# Fitting a nanobody to a Mycolicibacterium DUF4242 protein

How can a nanobody grip a surface where helices, strands and loops mix nonpolar side chains with charged ones? Covering nonpolar atoms generally helps binding, but burying a polar group without a partner carries a cost. Our target, a DUF4242 domain-containing protein from Mycolicibacterium, poses this problem.

Target sequence: MGDGRSATNFLAEWYLADLAEATVDDITTRIRTATEVTTAEGAPIRLVATLAVPSDEVLYGVFDAASSDAVVAACLRAGFPQQRLSCDVLTRFASGAA

Starting nanobody (VHH): QVQLVETGGGLVQAGGSLRLSCATSGFISSSDVMGWYRQAPGKERELVASIFGDDIKMYADSVKGRFTISRDNAKNTISLEMNSLKPDDTAVYYCNIIPYSDLGGQNWGQGTQVTVSS

The two are predicted to dock like this:
């Protein structure tokens, strides 16, 4: 049970052309920073991972958050409002990281 | 504090084109996210297009292929070229800038009306 925290995972999607490795890193950092601010304001949220599929022009973000509202707020703060949000996400990590 | 002024709206027939511009009072950094949002009567403000860095662009699905966002560093402006306009594109269009150094410090202009008649 890791750190004893209870949380729900959410999957956000952004449709972005011309994704490159450095670009994905920059967007990820911006979103992560936004989640830290949102958490400090009282809405717990953590960015777990981003997954980029450049050939499909999509970036995915997996969030560990108390609510979908926290995810929406963090994405808006980052300047990347999600274009789709899946709220009933079952997550499994093969390497034990989360 | 960046001041934003949207121009270029108007009345246009379906199938027509418009070009919106957003003049900013301050320096535009490659670390800033700049974008166009729109709000139709009775609806929430929604993202239309955004640009990050030199050429990383995001478009709402409903406008992809018809709208193009661009920036002009020499003029400190961002633009939205809108082609093949549809009545559903009728809205007030707003630009904003979200600086990396001040996440959550969004500034909005007063907006510019776009009306597309059938």
């Amino acid at each position: 049970m890791g750190d004893g925290r209870s949380a729900t995972n959410f999957l956000a999607e952004w449709y972005l052309a011309d994704l490159a490795e450095a670009t994905v890193d920059d967007i990820t950092t911006r979103i992560r920073t936004a989640t830290e601010v949102t958490t400090a304001e009282g809405a717990p949220i953590r960015l777990v991972a981003t997954l980029a599929v450049p050939s499909d022009e999509v970036l995915y973000g997996v969030f560990d958050a108390a609510s979908s509202d926290a995810v929406v707020a963090a994405c808006l703060r980052a300047g990347f409002p999600q274009q789709r949000l899946s709220c009933d996400v079952l997550t499994r990590f093969a390497s034990g990281a989360a | 504090q960046v001041q934003l002024v949207e121009t270029g709206g108007g009345l246009v027939q379906a199938g027509g084109s418009l070009r919106l511009s957003c003049a900013t009072s301050g320096f535009i950094s490659s670390s800033d996210v700049m974008g166009w949002y729109r709000q139709a009567p009775g609806k929430e403000r929604e993202l239309v297009a955004s640009i990050f860095g030199d050429d990383i662009k995001m478009y709402a699905d409903s406008v992809k292929g018809r709208f193009t966002i661009s920036r002009d560093n020499a003029k400190n402006t961002i633009s939205l070229e809108m082609n093949s306009l549809k009545p559903d594109d009728t809205a007030v269009y707003y630009c904003n800038i979200i600086p990396y150094s001040d996440l959550g410090g969004q500034n909005w202009g007063q907006g510019t009306q776009v009306t597309v008649s059938s």

Numbering is sequential along each chain and follows no antibody scheme. All structures and outcomes here are computed, and none has been tested by experiment. Each variant is built on the running best, initially the starting nanobody, and compared with it.

## 1. What does F52N do in CDR2?

Result: The variant ranks worse and is set aside. The binder's Phe52 rests against target Asp26, Ile27 and Phe80. With the smaller, polar Asn, no reliable binding position emerges, so lost nonpolar contact is only a possible explanation.

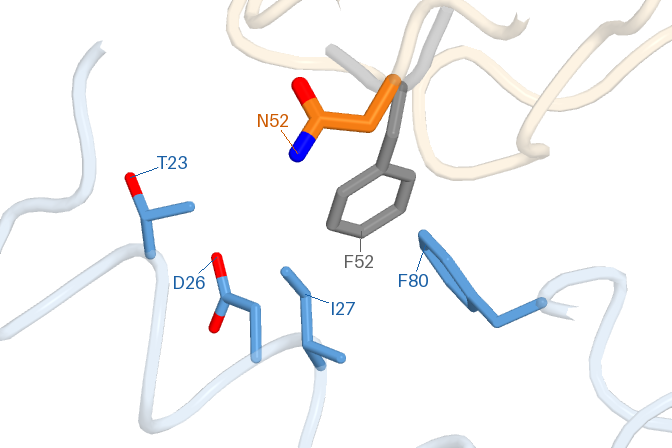
F52N laid onto the earlier design's pose near target Asp26, Ile27 and Phe80, with the old side chain gray, the new one orange and target residues blue. Here and below, any dashes link polar atoms that lie close in one sampled model; some don't hold up in repeat predictions, and the text doesn't count them.

## 2. How do V33I in CDR1 and I98F in CDR3 fare together?

Result: Predicted binding is weaker, and neither replacement stays. Binder Ile33 touches target Arg30, Gly79 and Phe80, as Val did. Binder Phe98 keeps the backbone hydrogen bond to Arg30 and the Gly79 contact, and also reaches target Leu76. However, binder Gln106 loses its hydrogen bond to Leu76's backbone. The added bulk may fit poorly, but neither change can be singled out.

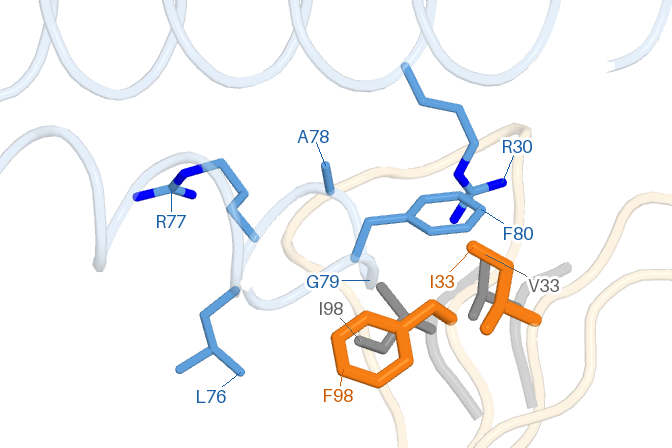
V33I and I98F with target Arg30, Leu76, Gly79 and Phe80.

## 3. What follows from Y100F in CDR3?

Result: Predicted affinity increases, making this variant the running best. Binder Tyr100 lies against target Arg30 and hydrogen-bonds to target Thr33. Phe lacks the hydroxyl and makes nonpolar contact with both. The gain comes even though binder Gln106 loses its bond to target Leu76, suggesting that this spot suits a nonpolar side chain.

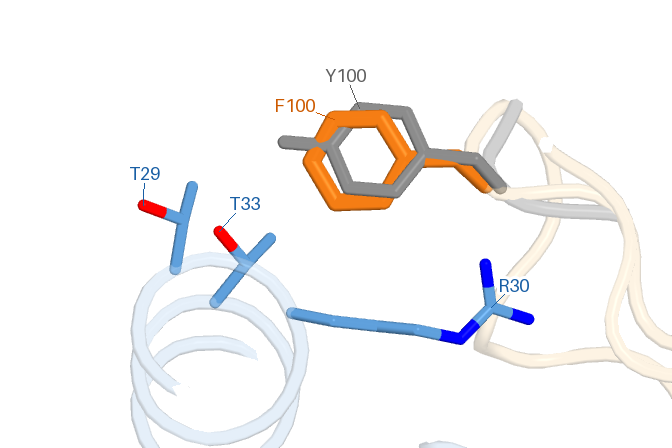
Y100F beside target Thr29, Arg30 and Thr33.

## 4. What is the effect of V33T in CDR1?

Result: The replacement is computed to be unfavorable and is dropped. Binder Val33 touches target Arg30, Gly79 and Phe80, whereas Thr retains only Gly79. Framework Tyr37 also loses target Pro81. Thr resembles Val in shape, so exchanging a methyl for a hydroxyl is the likely cost.

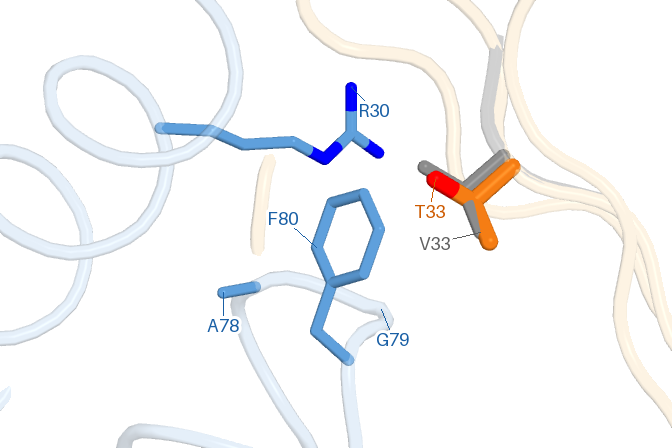
V33T with target Arg30, Gly79 and Phe80.

## 5. How does S101Y fare in CDR3?

Result: It ranks worse, so the binder keeps Ser101. Neither Ser nor the much larger Tyr touches the target consistently, and the contacts leave the decline unexplained.

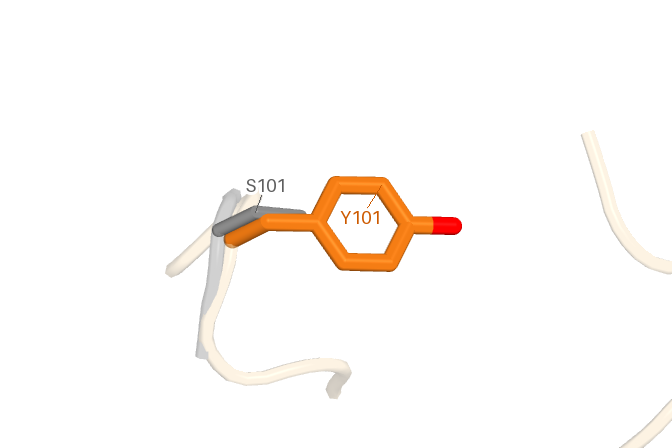
S101Y, with no target residue close enough to draw.

## 6. What happens with M58F in CDR2?

Result: Predicted binding is far weaker, and Met stays. Binder Met58 nestles among target Trp14, Leu16, Phe80 and Gln83. With Phe, the nanobody cannot be placed with confidence. Both side chains are nonpolar, so shape may matter: Met can bend where a rigid ring cannot.

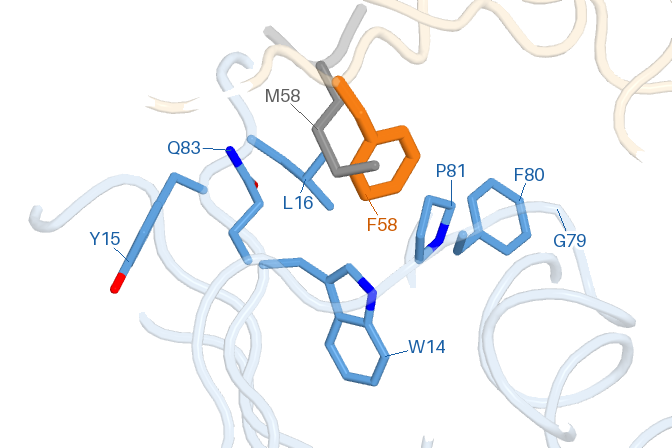
M58F among target Trp14, Leu16, Phe80 and Gln83.

## 7. What do S31A in CDR1 and L103F in CDR3 do together?

Result: Predicted affinity decreases, and both are discarded. Binder Ala31 preserves Ser's backbone hydrogen bond to target Arg30. Binder Phe103 covers target Arg30, Thr33, Ala34 and Arg77 like Leu, but loses the backbone hydrogen bond to Arg77. That loss may contribute, although the replacements are not tested separately.

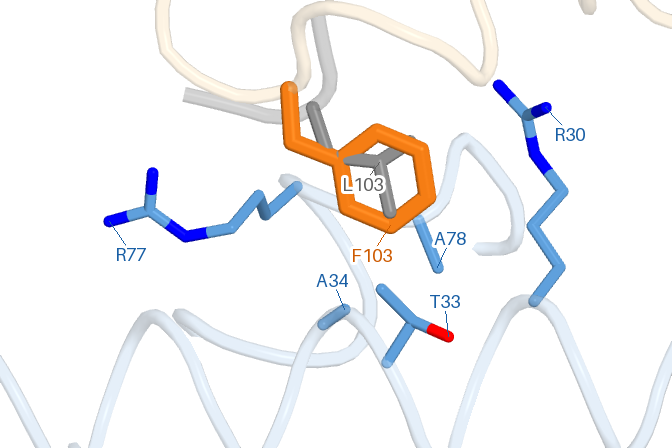
L103F with target Arg30, Thr33, Ala34 and Arg77.

## 8. What comes of M58W in CDR2 with F100L in CDR3?

Result: The pair ranks better, and both enter the running best. Binder Trp58 keeps Met's contacts with target Leu16 and Phe80, gives up Trp14 and Gln83, and meets Pro81, hydrogen-bonding to its backbone. Binder Leu100 retains target Arg30 and Thr33, adds Ala34 and Arg77, and bonds to Arg77 through the backbone.

Nearby, binder Ser50 gains a hydrogen bond to target Gly79's backbone, while binder Ile56 and Ile98 reach Ile27 and Gly79, respectively. Binder Val33, Tyr37 and Leu103 lose some contact. Either replacement, or both, could supply the gain.

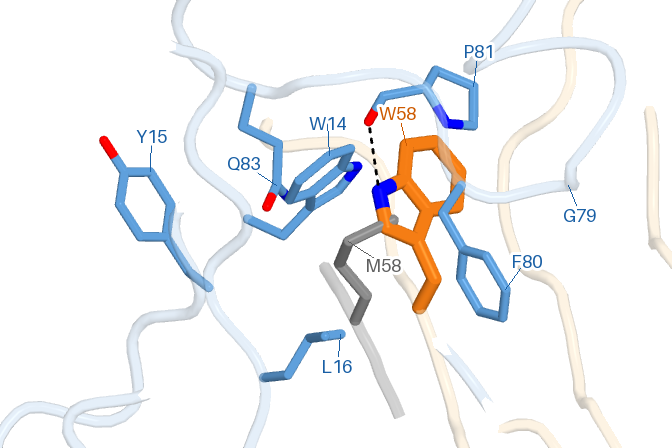
M58W with target Leu16, Phe80, Pro81 and Gln83.

## 9. How does F52D play out in CDR2?

Result: Predicted affinity decreases sharply, and the variant is dropped. Binder Phe52 now lies against target Asp26, Arg30 and Phe80, but Asp makes no lasting contact. The nanobody shifts, and its Ile98 loses the backbone hydrogen bond to Arg30. A negative charge plausibly fits badly between acidic Asp26 and nonpolar Phe80.

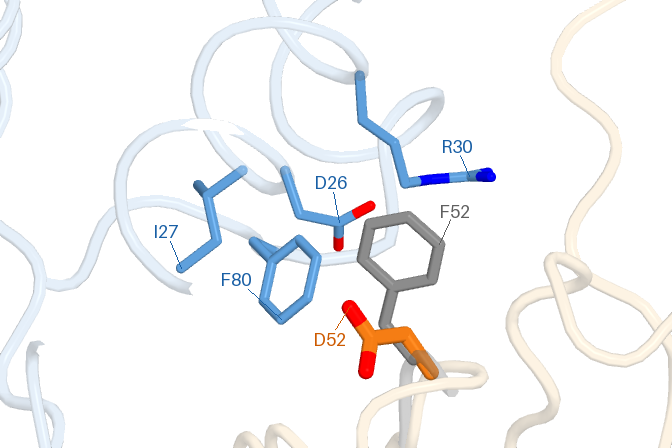
F52D near target Asp26, Arg30 and Phe80.

## 10. What does W58S do in CDR2?

Result: The variant ranks far worse, so Trp remains. Ser keeps none of binder Trp58's contacts with target Leu16, Phe80 and Pro81, and is probably too short to span them. Binder Ile56, Ile98 and Leu100 also lose contacts, while Leu103 gains some along the target helix bearing Arg30.

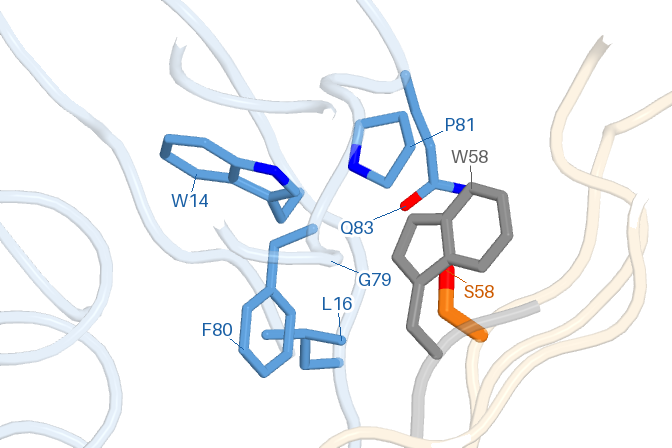
W58S with target Leu16, Phe80 and Pro81.

## 11. What is the outcome of L100I in CDR3?

Result: Predicted binding is essentially unchanged, and the running best keeps Leu. Binder Ile100 touches the same target residues, Arg30, Thr33, Ala34 and Arg77, and preserves the backbone hydrogen bond to Arg77. This spot appears to accept either branching pattern.

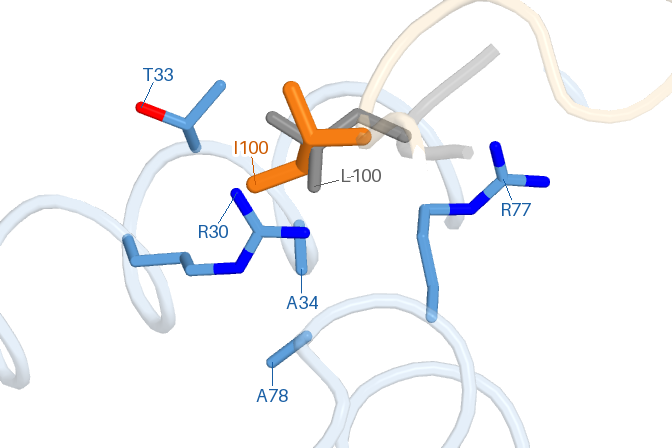
L100I with target Arg30, Thr33, Ala34 and Arg77.

## 12. How does I98Q fare in CDR3?

Result: It is computed to be unfavorable and is not kept. Binder Gln98 retains the backbone hydrogen bond to target Arg30 but loses Ile's contact with Gly79. Other contacts rearrange, and binder Tyr59 loses its backbone bond to target Gln83. A polar amide may cover Gly79 less well than a compact hydrocarbon does.

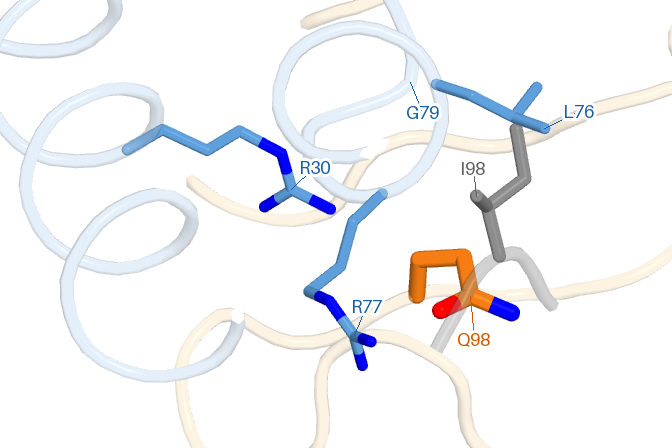
I98Q near target Arg30 and Gly79.

## 13. What happens when W58R in CDR2 joins L100Y in CDR3?

Result: Predicted binding is much weaker, and both are discarded. Binder Trp58 sits on target Leu16, Phe80 and Pro81, and binder Leu100 between target Arg30 and Arg77, but the variant yields no dependable arrangement. Arg may bring charge into a nonpolar patch, and Tyr restores the hydroxyl whose removal helped earlier. Their separate effects are unknown.

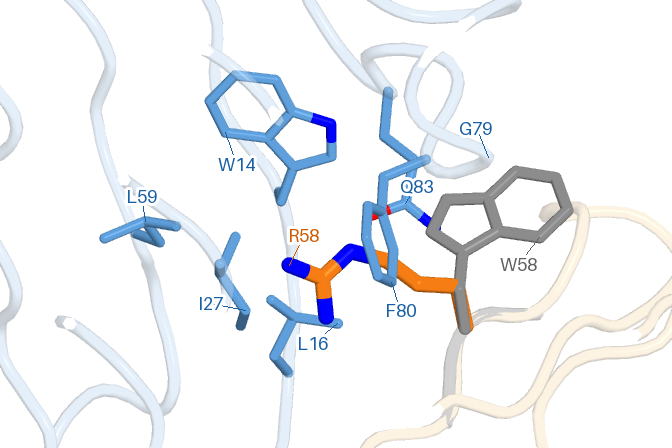
W58R laid onto the earlier design's pose near target Trp14, Leu16 and Phe80.

## 14. What follows from F52T in CDR2?

Result: Predicted binding is stronger, and this variant becomes the running best. Binder Thr52 keeps Phe's contact with target Phe80 while releasing Asp26 and Arg30. Binder Lys57 gains a backbone-to-backbone hydrogen bond with target Ala17. Binder Asp54 reaches target Thr23, though it also approaches the like-charged Asp26.

The smaller side chain may let CDR2 settle closer. Size cannot be the whole explanation, since Asn and Asp fare poorly. Unlike them, Thr offers Phe80 a methyl group.

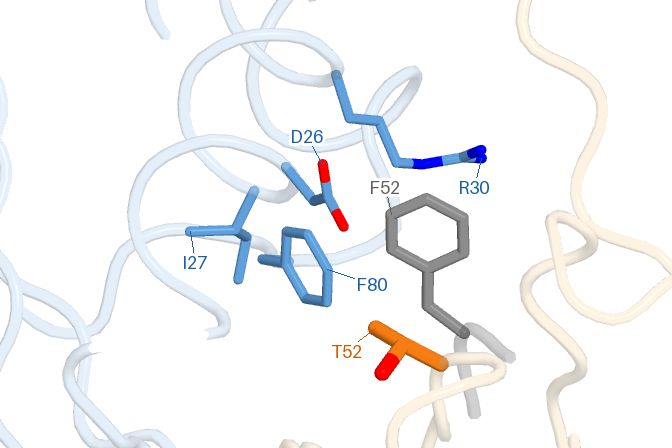
F52T with target Asp26, Arg30 and Phe80.

## 15. What is the effect of W58F in CDR2?

Result: Predicted affinity decreases greatly, and Trp is retained. Binder Phe58 still touches target Leu16, Phe80 and Pro81, and adds Trp14. Lacking Trp's ring NH, it makes neither the hydrogen bond to Pro81's backbone nor the one Trp now forms with Gln83. Binder Lys57 also loses its bond to target Ala17. Since Met outperforms Phe without such bonds, shape probably matters alongside hydrogen bonding.

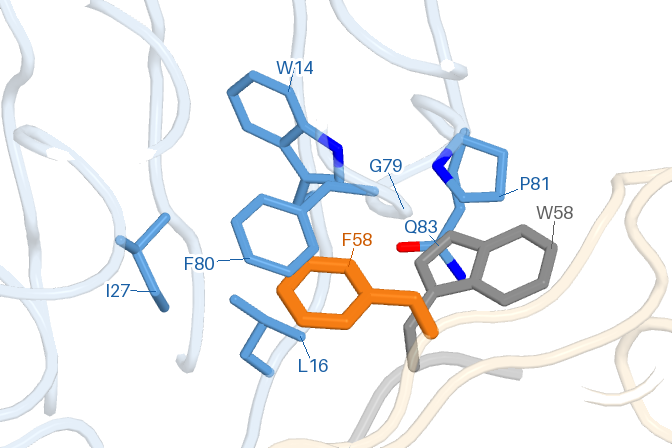
W58F with target Trp14, Leu16, Phe80, Pro81 and Gln83.

## 16. What does V33T in CDR1 do in this setting?

Result: The variant ranks worse, and Val stays. Both Val and Thr at binder position 33 touch target Arg30, and framework Leu47 gains contact with target Gly79. These contacts do not explain the decline, though it agrees with the earlier V33T outcome.

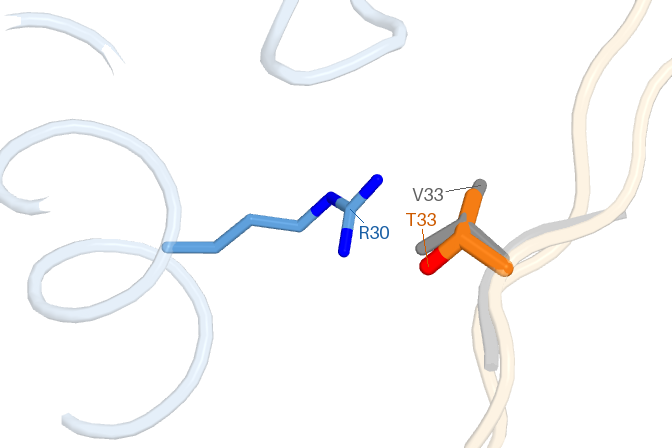
V33T beside target Arg30.

## The resulting design

The overall best is variant 14, carrying F52T, M58W and Y100L. It ranks far better than the start, and its interface is predicted with confidence.

Final sequence: QVQLVETGGGLVQAGGSLRLSCATSGFISSSDVMGWYRQAPGKERELVASITGDDIKWYADSVKGRFTISRDNAKNTISLEMNSLKPDDTAVYYCNIIPLSDLGGQNWGQGTQVTVSS

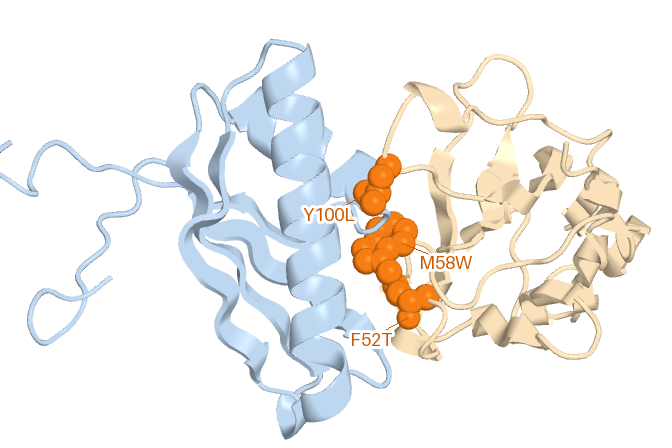
The whole final complex, with the target pale blue, the binder pale orange and side chains that differ from the start as orange spheres.

## What this target wants

The predictions favor Trp at binder position 58, covering target Leu16, Phe80 and Pro81 while hydrogen-bonding to Pro81's backbone and Gln83. At binder position 52, they favor Thr, small and uncharged, against Phe80. Backbone hydrogen bonds from binder Lys57 and Tyr59 to target Ala17 and Gln83 support this region, as does a salt bridge between Lys57 and target Asp18.

Along the target's helices, the predictions favor aliphatic binder side chains: Leu or Ile at 100 between Arg30 and Arg77, Ile at 98 over Gly79, and Val at 33 against Arg30.

They argue against Phe or Ser at binder position 58, Asn or Asp at 52, Thr at 33, Gln at 98, and Tyr at 100 or 101. Arg at 58 is also suspect, although it is tested only alongside another replacement.